# Side-chain edits in a minibinder against a T9SS sorting domain

A protein surface built from strands and a loop poses a mixed chemical problem. Its nonpolar side chains can be covered by matching groups, but any charge or backbone polar group buried along with them gives up water and needs compensation. Here a 90-residue helical minibinder faces such a surface on the T9SS type A sorting domain-containing protein of Riemerella anatipestifer. All structures and binding outcomes below are computed, not measured, and may be mistaken.

Target sequence: MDGPTGRAQRNIIDWVSGALSTQEVDAIQTSIYPNPTTDKVMVKLLEAKGVKEYRVYAVDGKLVLSGKALSANDAIDVSGLSAGMYVLQLDIDGKITTHKLIKK

Starting binder sequence: SRKDMVIEIASRLLKVAEEDLKVAKEPEQRRILRLLIKNLKDFIKEVPGLEADDAVERLIVFIKTYNAYIGPGNPEVQRLLRLAEILKAQ

Backbone model:
Amino acid sequence: MDGPTGRAQRNIIDWVSGALSTQEVDAIQTSIYPNPTTDKVMVKLLEAKGVKEYRVYAVDGKLVLSGKALSANDAIDVSGLSAGMYVLQLDIDGKITTHKLIKK
Amino acid sequence: SRKDMVIEIASRLLKVAEEDLKVAKEPEQRRILRLLIKNLKDFIKEVPGLEADDAVERLIVFIKTYNAYIGPGNPEVQRLLRLAEILKAQ
């Protein structure tokens, strides 16, 4: 009788391999431009139709801007942010991507 | 407590940033590391006054900021992100 440890280890390895393959195929091909920006940021979506939600954080971890439902041609208006370093978080079909964002 | 764990994880990230600064040669990278170090020190001091959920969320943003500006390849930072995500789930 195979021990629970041996069978569970095989299943865990298969699960991790499948999860990594799925993640590498799905949302890694997302980028933002221009960066640095003065007023607006576009999101380049290769295989998705839009962004469900976005959040912009200052580098001290505080949320400074958020919004919902961007299509491929919509821009994120960051003209109200002070010049500085930010992080842009995108929710694309339940997948979270994170991008540095430099505002001039 | 969850806030104690936030302080512990943030302190470990601070140590990683300080070690990276010791070997960083490019002036702009050094500037970014100094800013992140300062903000982490300030955050650690602020945690006792934060709600626990807010502290955990800010911690995760700090770790993701490190990955975005310094790079996602550091295994210790990935370990800290995993710990912070587990902490969020509690």
């Amino acid at each position: 009788m195979d021990g629970p440890t041996g069978r569970a280890q095989r299943n865990i390895i298969d699960w991790v391999s499948g999860a990594l393959s799925t993640q590498e195929v799905d949302a890694i091909q997302t980028s933002i431009y221009p960066n640095p920006t003065t007023d607006k940021v576009m999101v380049k979506l290769l295989e998705a139709k839009g962004v469900k939600e976005y959040r912009v954080y200052a580098v001290d971890g505080k949320l400074v801007l958020s919004g919902k439902a961007l299509s491929a041609n919509d821009a994120i208006d960051v003209s109200g942010l002070s010049a500085g370093m930010y992080v842009l978080q995108l929710d694309i079909d339940g997948k979270i991507t994170t991008h540095k964002l430099i505002k001039k | 407590s969850r806030k104690d764990m936030v302080i512990e994880i943030a302190s470990r990230l601070l140590k990683v940033a300080e070690e990276d600064l010791k070997v960083a040669k490019e002036p702009e990278q050094r500037r970014i590391l100094r800013l992140l170090i300062k903000n982490l020190k300030d955050f650690i001091k602020e945690v006792p006054g934060l709600e626990a959920d807010d502290a955990v969320e800010r911690l995760i943003v700090f770790i993701k900021t490190y990955n975005a500006y310094i790079g996602p390849g550091n295994p210790e930072v990935q370990r800290l992100l995993r710990l912070a995500e587990i902490l969020k789930a509690q």

On the target, the site includes the strand residues Y57, M85, Y86, V87 and T98 to I102, together with a loop running from A58 to K62. The binder meets it with helix 2 (I32, L35 and N39) and helix 3 (R58, V61, F62, T65, A68 and Y69). Each variant is made from the running best and compared with it, beginning with the starting design.

## Y69F

It is Y69F that is being evaluated, and the resulting binder is predicted to be a far looser binder of the target than the running best. Binder Y69, on helix 3, rests against target M85, Y86 and K100 and hydrogen-bonds to the backbone of Y86 and L101. With phenylalanine, the binder can no longer be placed reliably on the target. The edit keeps the ring and removes only the hydroxyl, which suggests that these hydrogen bonds anchor the interface.

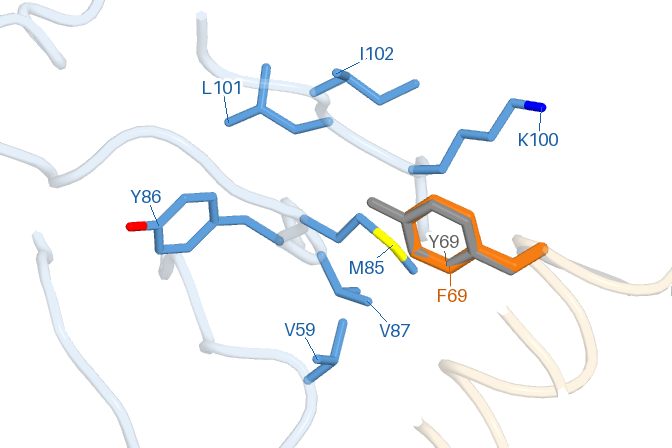
Y69F near target M85, Y86, K100 and L101, with the old side chain in gray, the new one in orange and target residues in blue. Only one of the repeated predictions is pictured each time, with dashes for its possible hydrogen bonds; only those that persist from model to model count as bonds in the text.

## P72S

The P72S variant shows greatly reduced predicted binding to the target. Binder P72 lies in a loop and has no persistent contact with the target, yet the serine variant finds no well-defined binding position. Contacts do not explain this result. One possibility is that the rigid proline helps to shape the chain just beyond Y69.

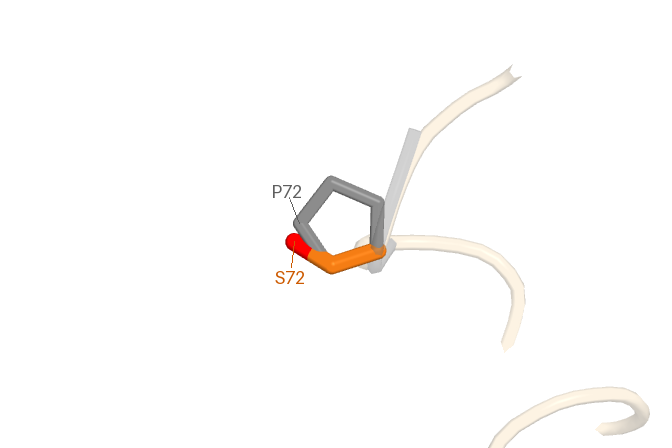
P72S, with no target residue near enough to be drawn.

## N39L

It is binding to the target that is assessed for the N39L variant; it is expected to bind less strongly than the running best. Binder N39, on helix 2, lies against target D60. Leucine keeps that contact and also reaches target V59, but binder L35 loses its own contact with V59. The nonpolar contact thus seems to be traded rather than added, and leucine is probably a poorer neighbour than an amide for the charged aspartate.

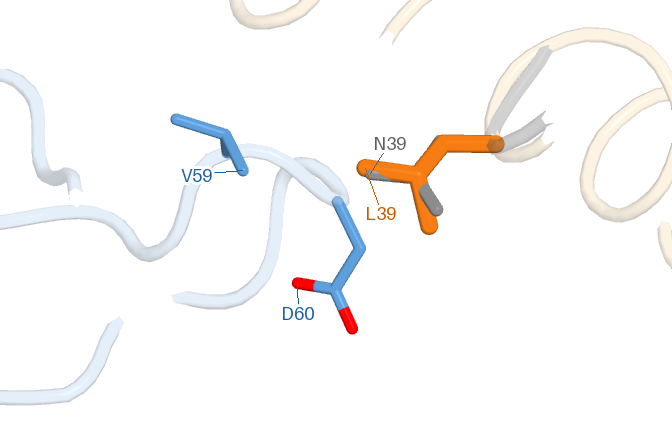
N39L beside target V59 and D60.

## R58P

As a result of R58P, predicted affinity decreases sharply. Binder R58 hydrogen-bonds to the backbone of target D60 and leans against target K62, despite their shared positive charge. The proline variant has no dependable placement. Proline removes the long hydrogen-bonding side chain and also lacks the backbone NH that a helix uses, so the lost contacts, a distorted helix 3, or both could be responsible.

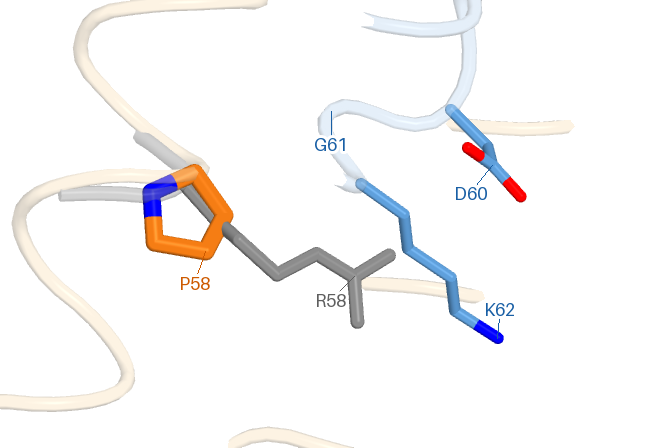
R58P beside target D60, G61 and K62.

## Y69I

With Y69I in place, the model has the target engaged far worse than by the running best. Isoleucine is hydrophobic but shorter than tyrosine, and its side chain cannot hydrogen-bond to the backbone of target Y86 or L101. As with phenylalanine, no convincing complex emerges. Nonpolar bulk alone appears insufficient at this binder position.

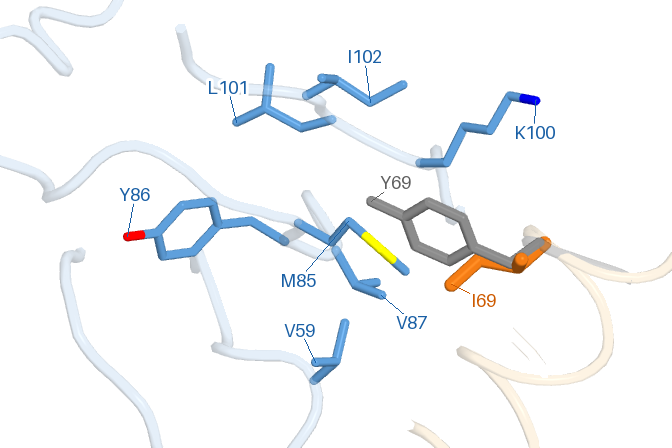
Y69I near target M85, Y86, K100 and L101.

## V61F

Against the target, the V61F variant is computed to perform far worse than the running best. Binder V61, on helix 3, fits against target Y57 and G61, whereas the phenylalanine variant cannot be docked with any certainty. Because glycine has no side chain, the valine sits close to the backbone of the target loop, and there is probably too little room for a ring.

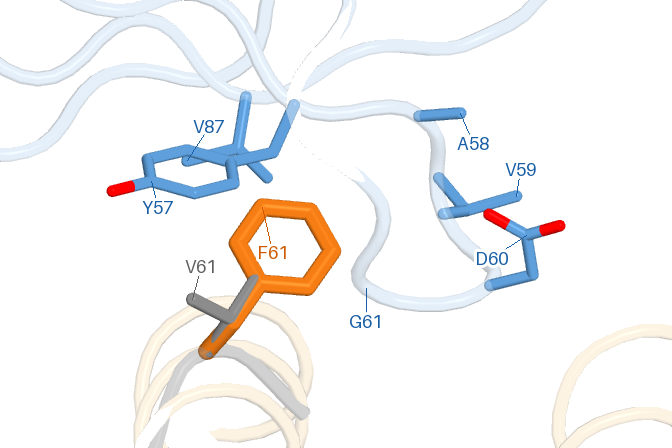
V61F near target Y57, G61, V87 and neighbouring loop residues.

## F62H

It is F62H that is being evaluated, and the prediction is a looser binder than the running best. Binder F62 lies against target D60. Histidine retains this contact and adds a hydrogen bond to the D60 backbone, evidently without net benefit. The smaller, more polar ring may cover the loop less well, and its new bond may not repay the cost of shedding water.

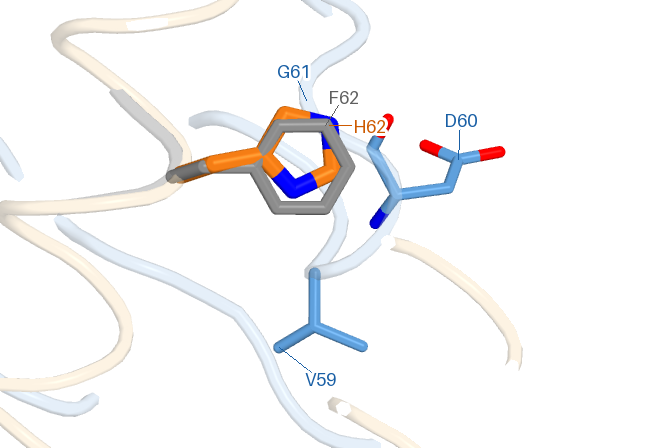
F62H beside target V59, D60 and G61.

## Y69A

The Y69A variant shows much weaker modelled binding to the target. Alanine removes both the ring that meets target M85, Y86 and K100 and the hydroxyl that can reach the target backbone, and the binder's position becomes uncertain. Phenylalanine, isoleucine and alanine differ widely in size but all lack that hydroxyl, making its loss the simplest common explanation.

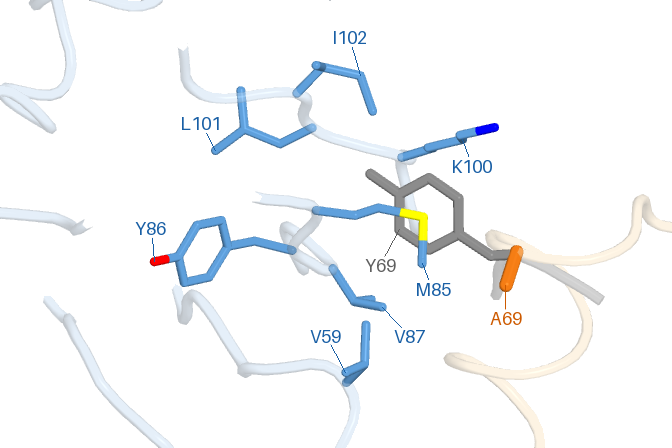
Y69A near target M85, Y86, K100 and L101.

## L35H

It is binding that is assessed for the L35H variant; it is predicted to bind far less strongly than the running best. Binder L35, on helix 2, bridges the nonpolar side chains of target V59 and M85. With histidine, no trustworthy arrangement of the two proteins is found. A flat, polar ring probably matches this patch in neither shape nor chemistry.

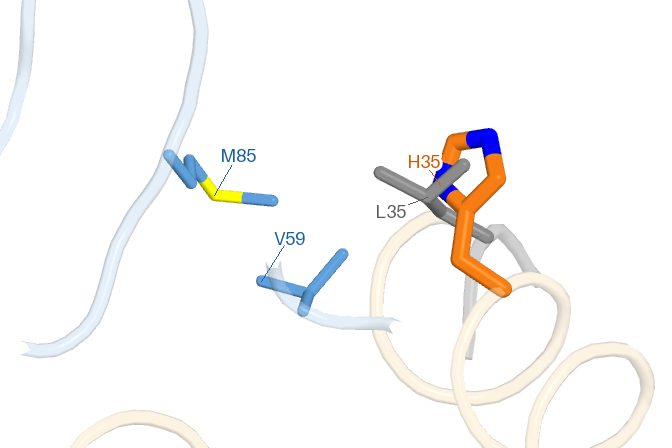
L35H beside target V59 and M85.

## I32K

As a result of I32K, computed affinity falls steeply. Binder I32 covers part of target M85, and the lysine variant does not settle into a clear binding mode. The edit puts a charge against a hydrophobic methionine, which is likely to be costly. Repulsion from nearby target K100 may add to the penalty.

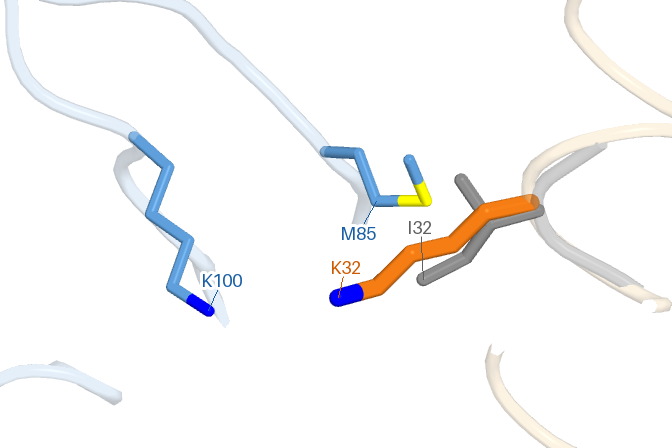
I32K near target M85 and K100.

## L36Y

With L36Y in place, the target is expected to be engaged much more poorly than by the running best. Binder L36, on helix 2, only grazes target V59, and the tyrosine variant yields no reliable complex. So slight a contact hardly accounts for the loss. The larger ring may crowd the interface or disturb the way the binder's own helices fit together.

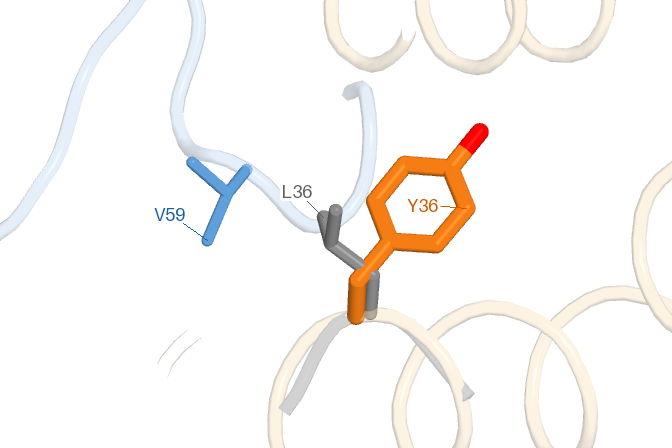
L36Y near target V59.

## I32Q

Against the target, the I32Q variant performs far worse in the prediction than the running best. Glutamine replaces the hydrocarbon on target M85 with a neutral amide, and the binding position is again unresolved. Since an uncharged polar residue fares badly just as lysine does, charge is unlikely to be the whole problem. Binder position 32 seems to need a hydrophobic side chain.

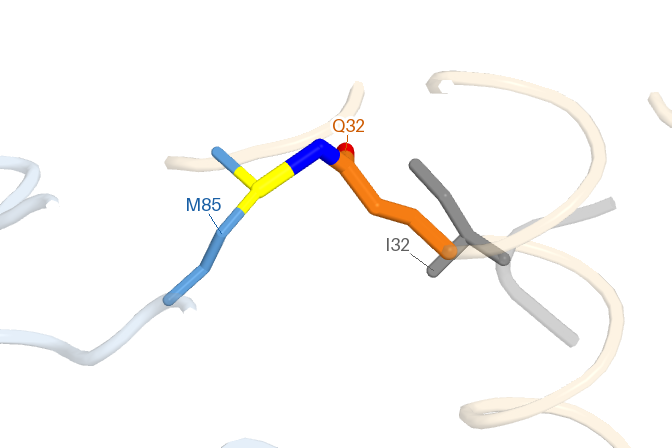
I32Q beside target M85.

## T65F

It is T65F that is being evaluated, and the resulting binder is predicted to be far tighter than the running best. Binder T65, on helix 3, touches target V59 and V87. Phenylalanine keeps both and extends to target Y57, A58, M85 and Y86, spanning the loop and the adjacent strands. The binder shifts on the target, bringing its N39 against target V59 and its F62 against target G61.

The likely explanation is that the small, partly polar threonine leaves a hydrophobic hollow underfilled, and the ring occupies it. T65F is carried forward, and this variant becomes the running best.

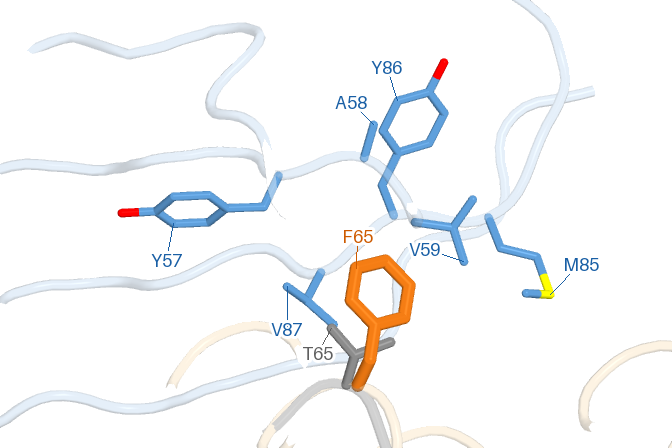
T65F among target Y57, A58, V59, M85, Y86 and V87.

## D54Y

The D54Y variant shows essentially unchanged predicted binding relative to the running best, which now contains F65. Binder D54, on helix 3, makes no lasting contact with the target. Tyrosine merely brushes target K62, with some movement of the binder. A ring at this exposed edge probably buries too little surface to matter, and the edit is not kept.

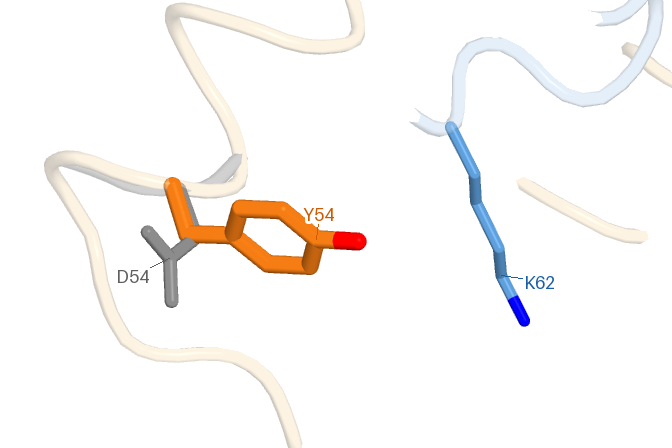
D54Y near target K62.

## N67M

It is binding that is assessed for the N67M variant; it is modelled to bind about as strongly as the running best. Neither asparagine nor methionine at this helix 3 position holds a consistent contact with the target, although the binder's placement changes. Added hydrophobicity apparently brings nothing without a partner surface, so the binder retains N67.

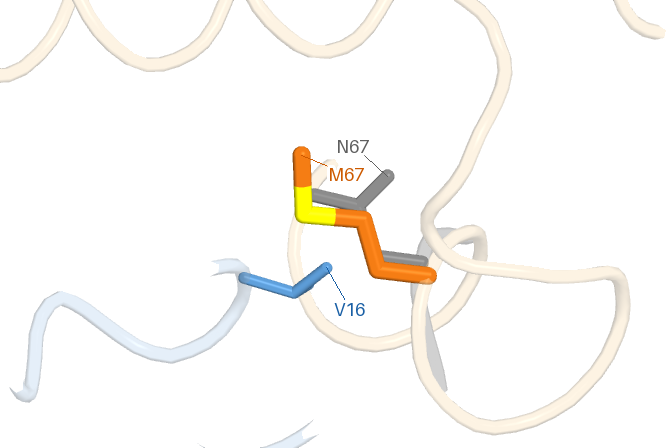
N67M, with target V16 also drawn.

## L35W

As a result of L35W, predicted affinity drops a long way. In the running best, binder L35 touches target V59 alone. Tryptophan reaches both V59 and M85, but binder F62 loses its contact with target G61. The bulky indole may keep helix 3 from seating closely on the loop. Taken with L35H, this suggests that the position suits an aliphatic side chain better than either ring, and leucine stays.

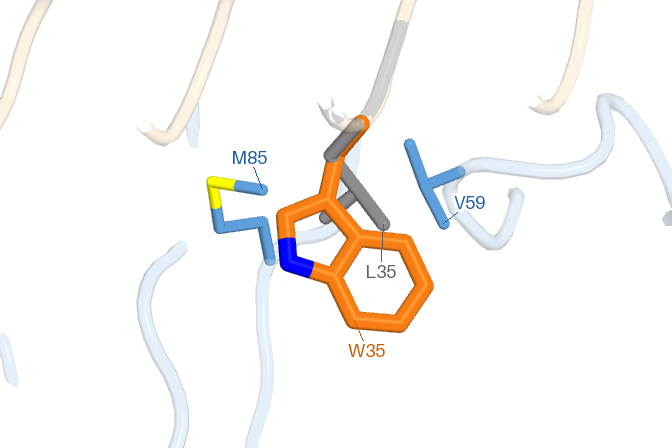
L35W beside target V59 and M85.

## K64F

With K64F in place, the target is expected to be engaged about as well as by the running best. Binder K64, on helix 3, lies against target T98 in that design. Phenylalanine meets the same residue and gains no further partner, though the binder moves. The hydrocarbon stretch of lysine may already supply what this peripheral contact needs, and the edit is not carried forward.

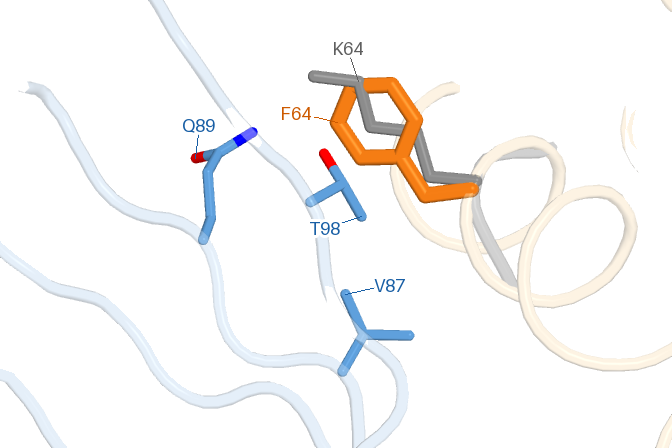
K64F near target V87, Q89 and T98.

## I32F

Against the target, the I32F variant is computed to perform better than the running best. Phenylalanine, like isoleucine, rests on target M85. The binder repositions, so that its R31 also meets M85 and its E28 forms a salt bridge with target K100. Unlike lysine and glutamine, tested before T65F, the ring preserves a nonpolar contact, and aromatic faces generally pair well with methionine. The gain may come from that pairing, the new neighbouring contacts, or both. I32F is kept.

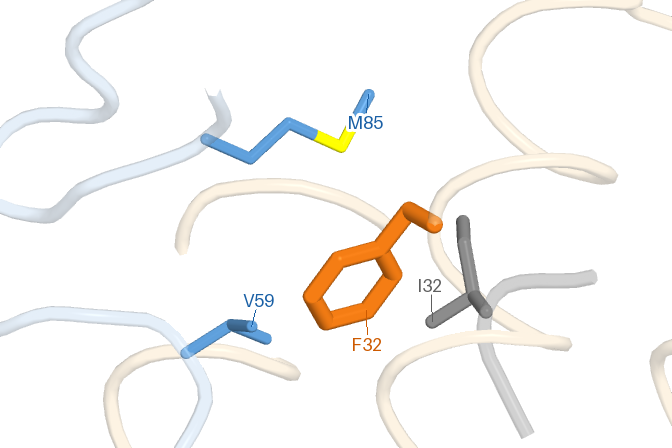
I32F near target V59 and M85.

## The final design and what the target favors

The best design overall is I32F+T65F, which is predicted to bind far better than the starting design and has a confidently modelled interface.

Final binder sequence: SRKDMVIEIASRLLKVAEEDLKVAKEPEQRRFLRLLIKNLKDFIKEVPGLEADDAVERLIVFIKFYNAYIGPGNPEVQRLLRLAEILKAQ

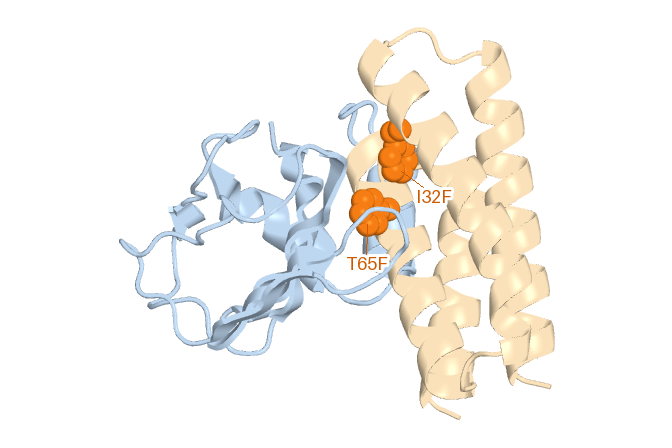
The whole final complex, with the target in pale blue, the binder in pale orange and the side chains changed by I32F+T65F as orange spheres.

The predictions favor a hydrophobic centre with a polar anchor beside it. Binder position 65 does best with a phenylalanine spanning target Y57, V59, M85, V87 and their neighbours. Position 69 calls for tyrosine, which hydrogen-bonds to the backbone of target Y86 and L101. Position 32 needs a nonpolar cover for target M85, with phenylalanine the best of those tried.

Around this centre, the predictions favor moderate aliphatic side chains at binder L35 and V61, and they support keeping N39, R58 and F62 along the target loop around D60. Binder L36 and P72 are also best preserved, despite having little or no direct contact.

The edits to avoid, on this computed evidence, are polar residues against target M85, rings at binder positions 35, 36 and 61, proline at 58, and loss of the hydroxyl at 69. Extra hydrophobic bulk at binder positions 54, 64 and 67 makes little difference. A larger side chain is expected to help only where the target offers both room and a matching nonpolar surface.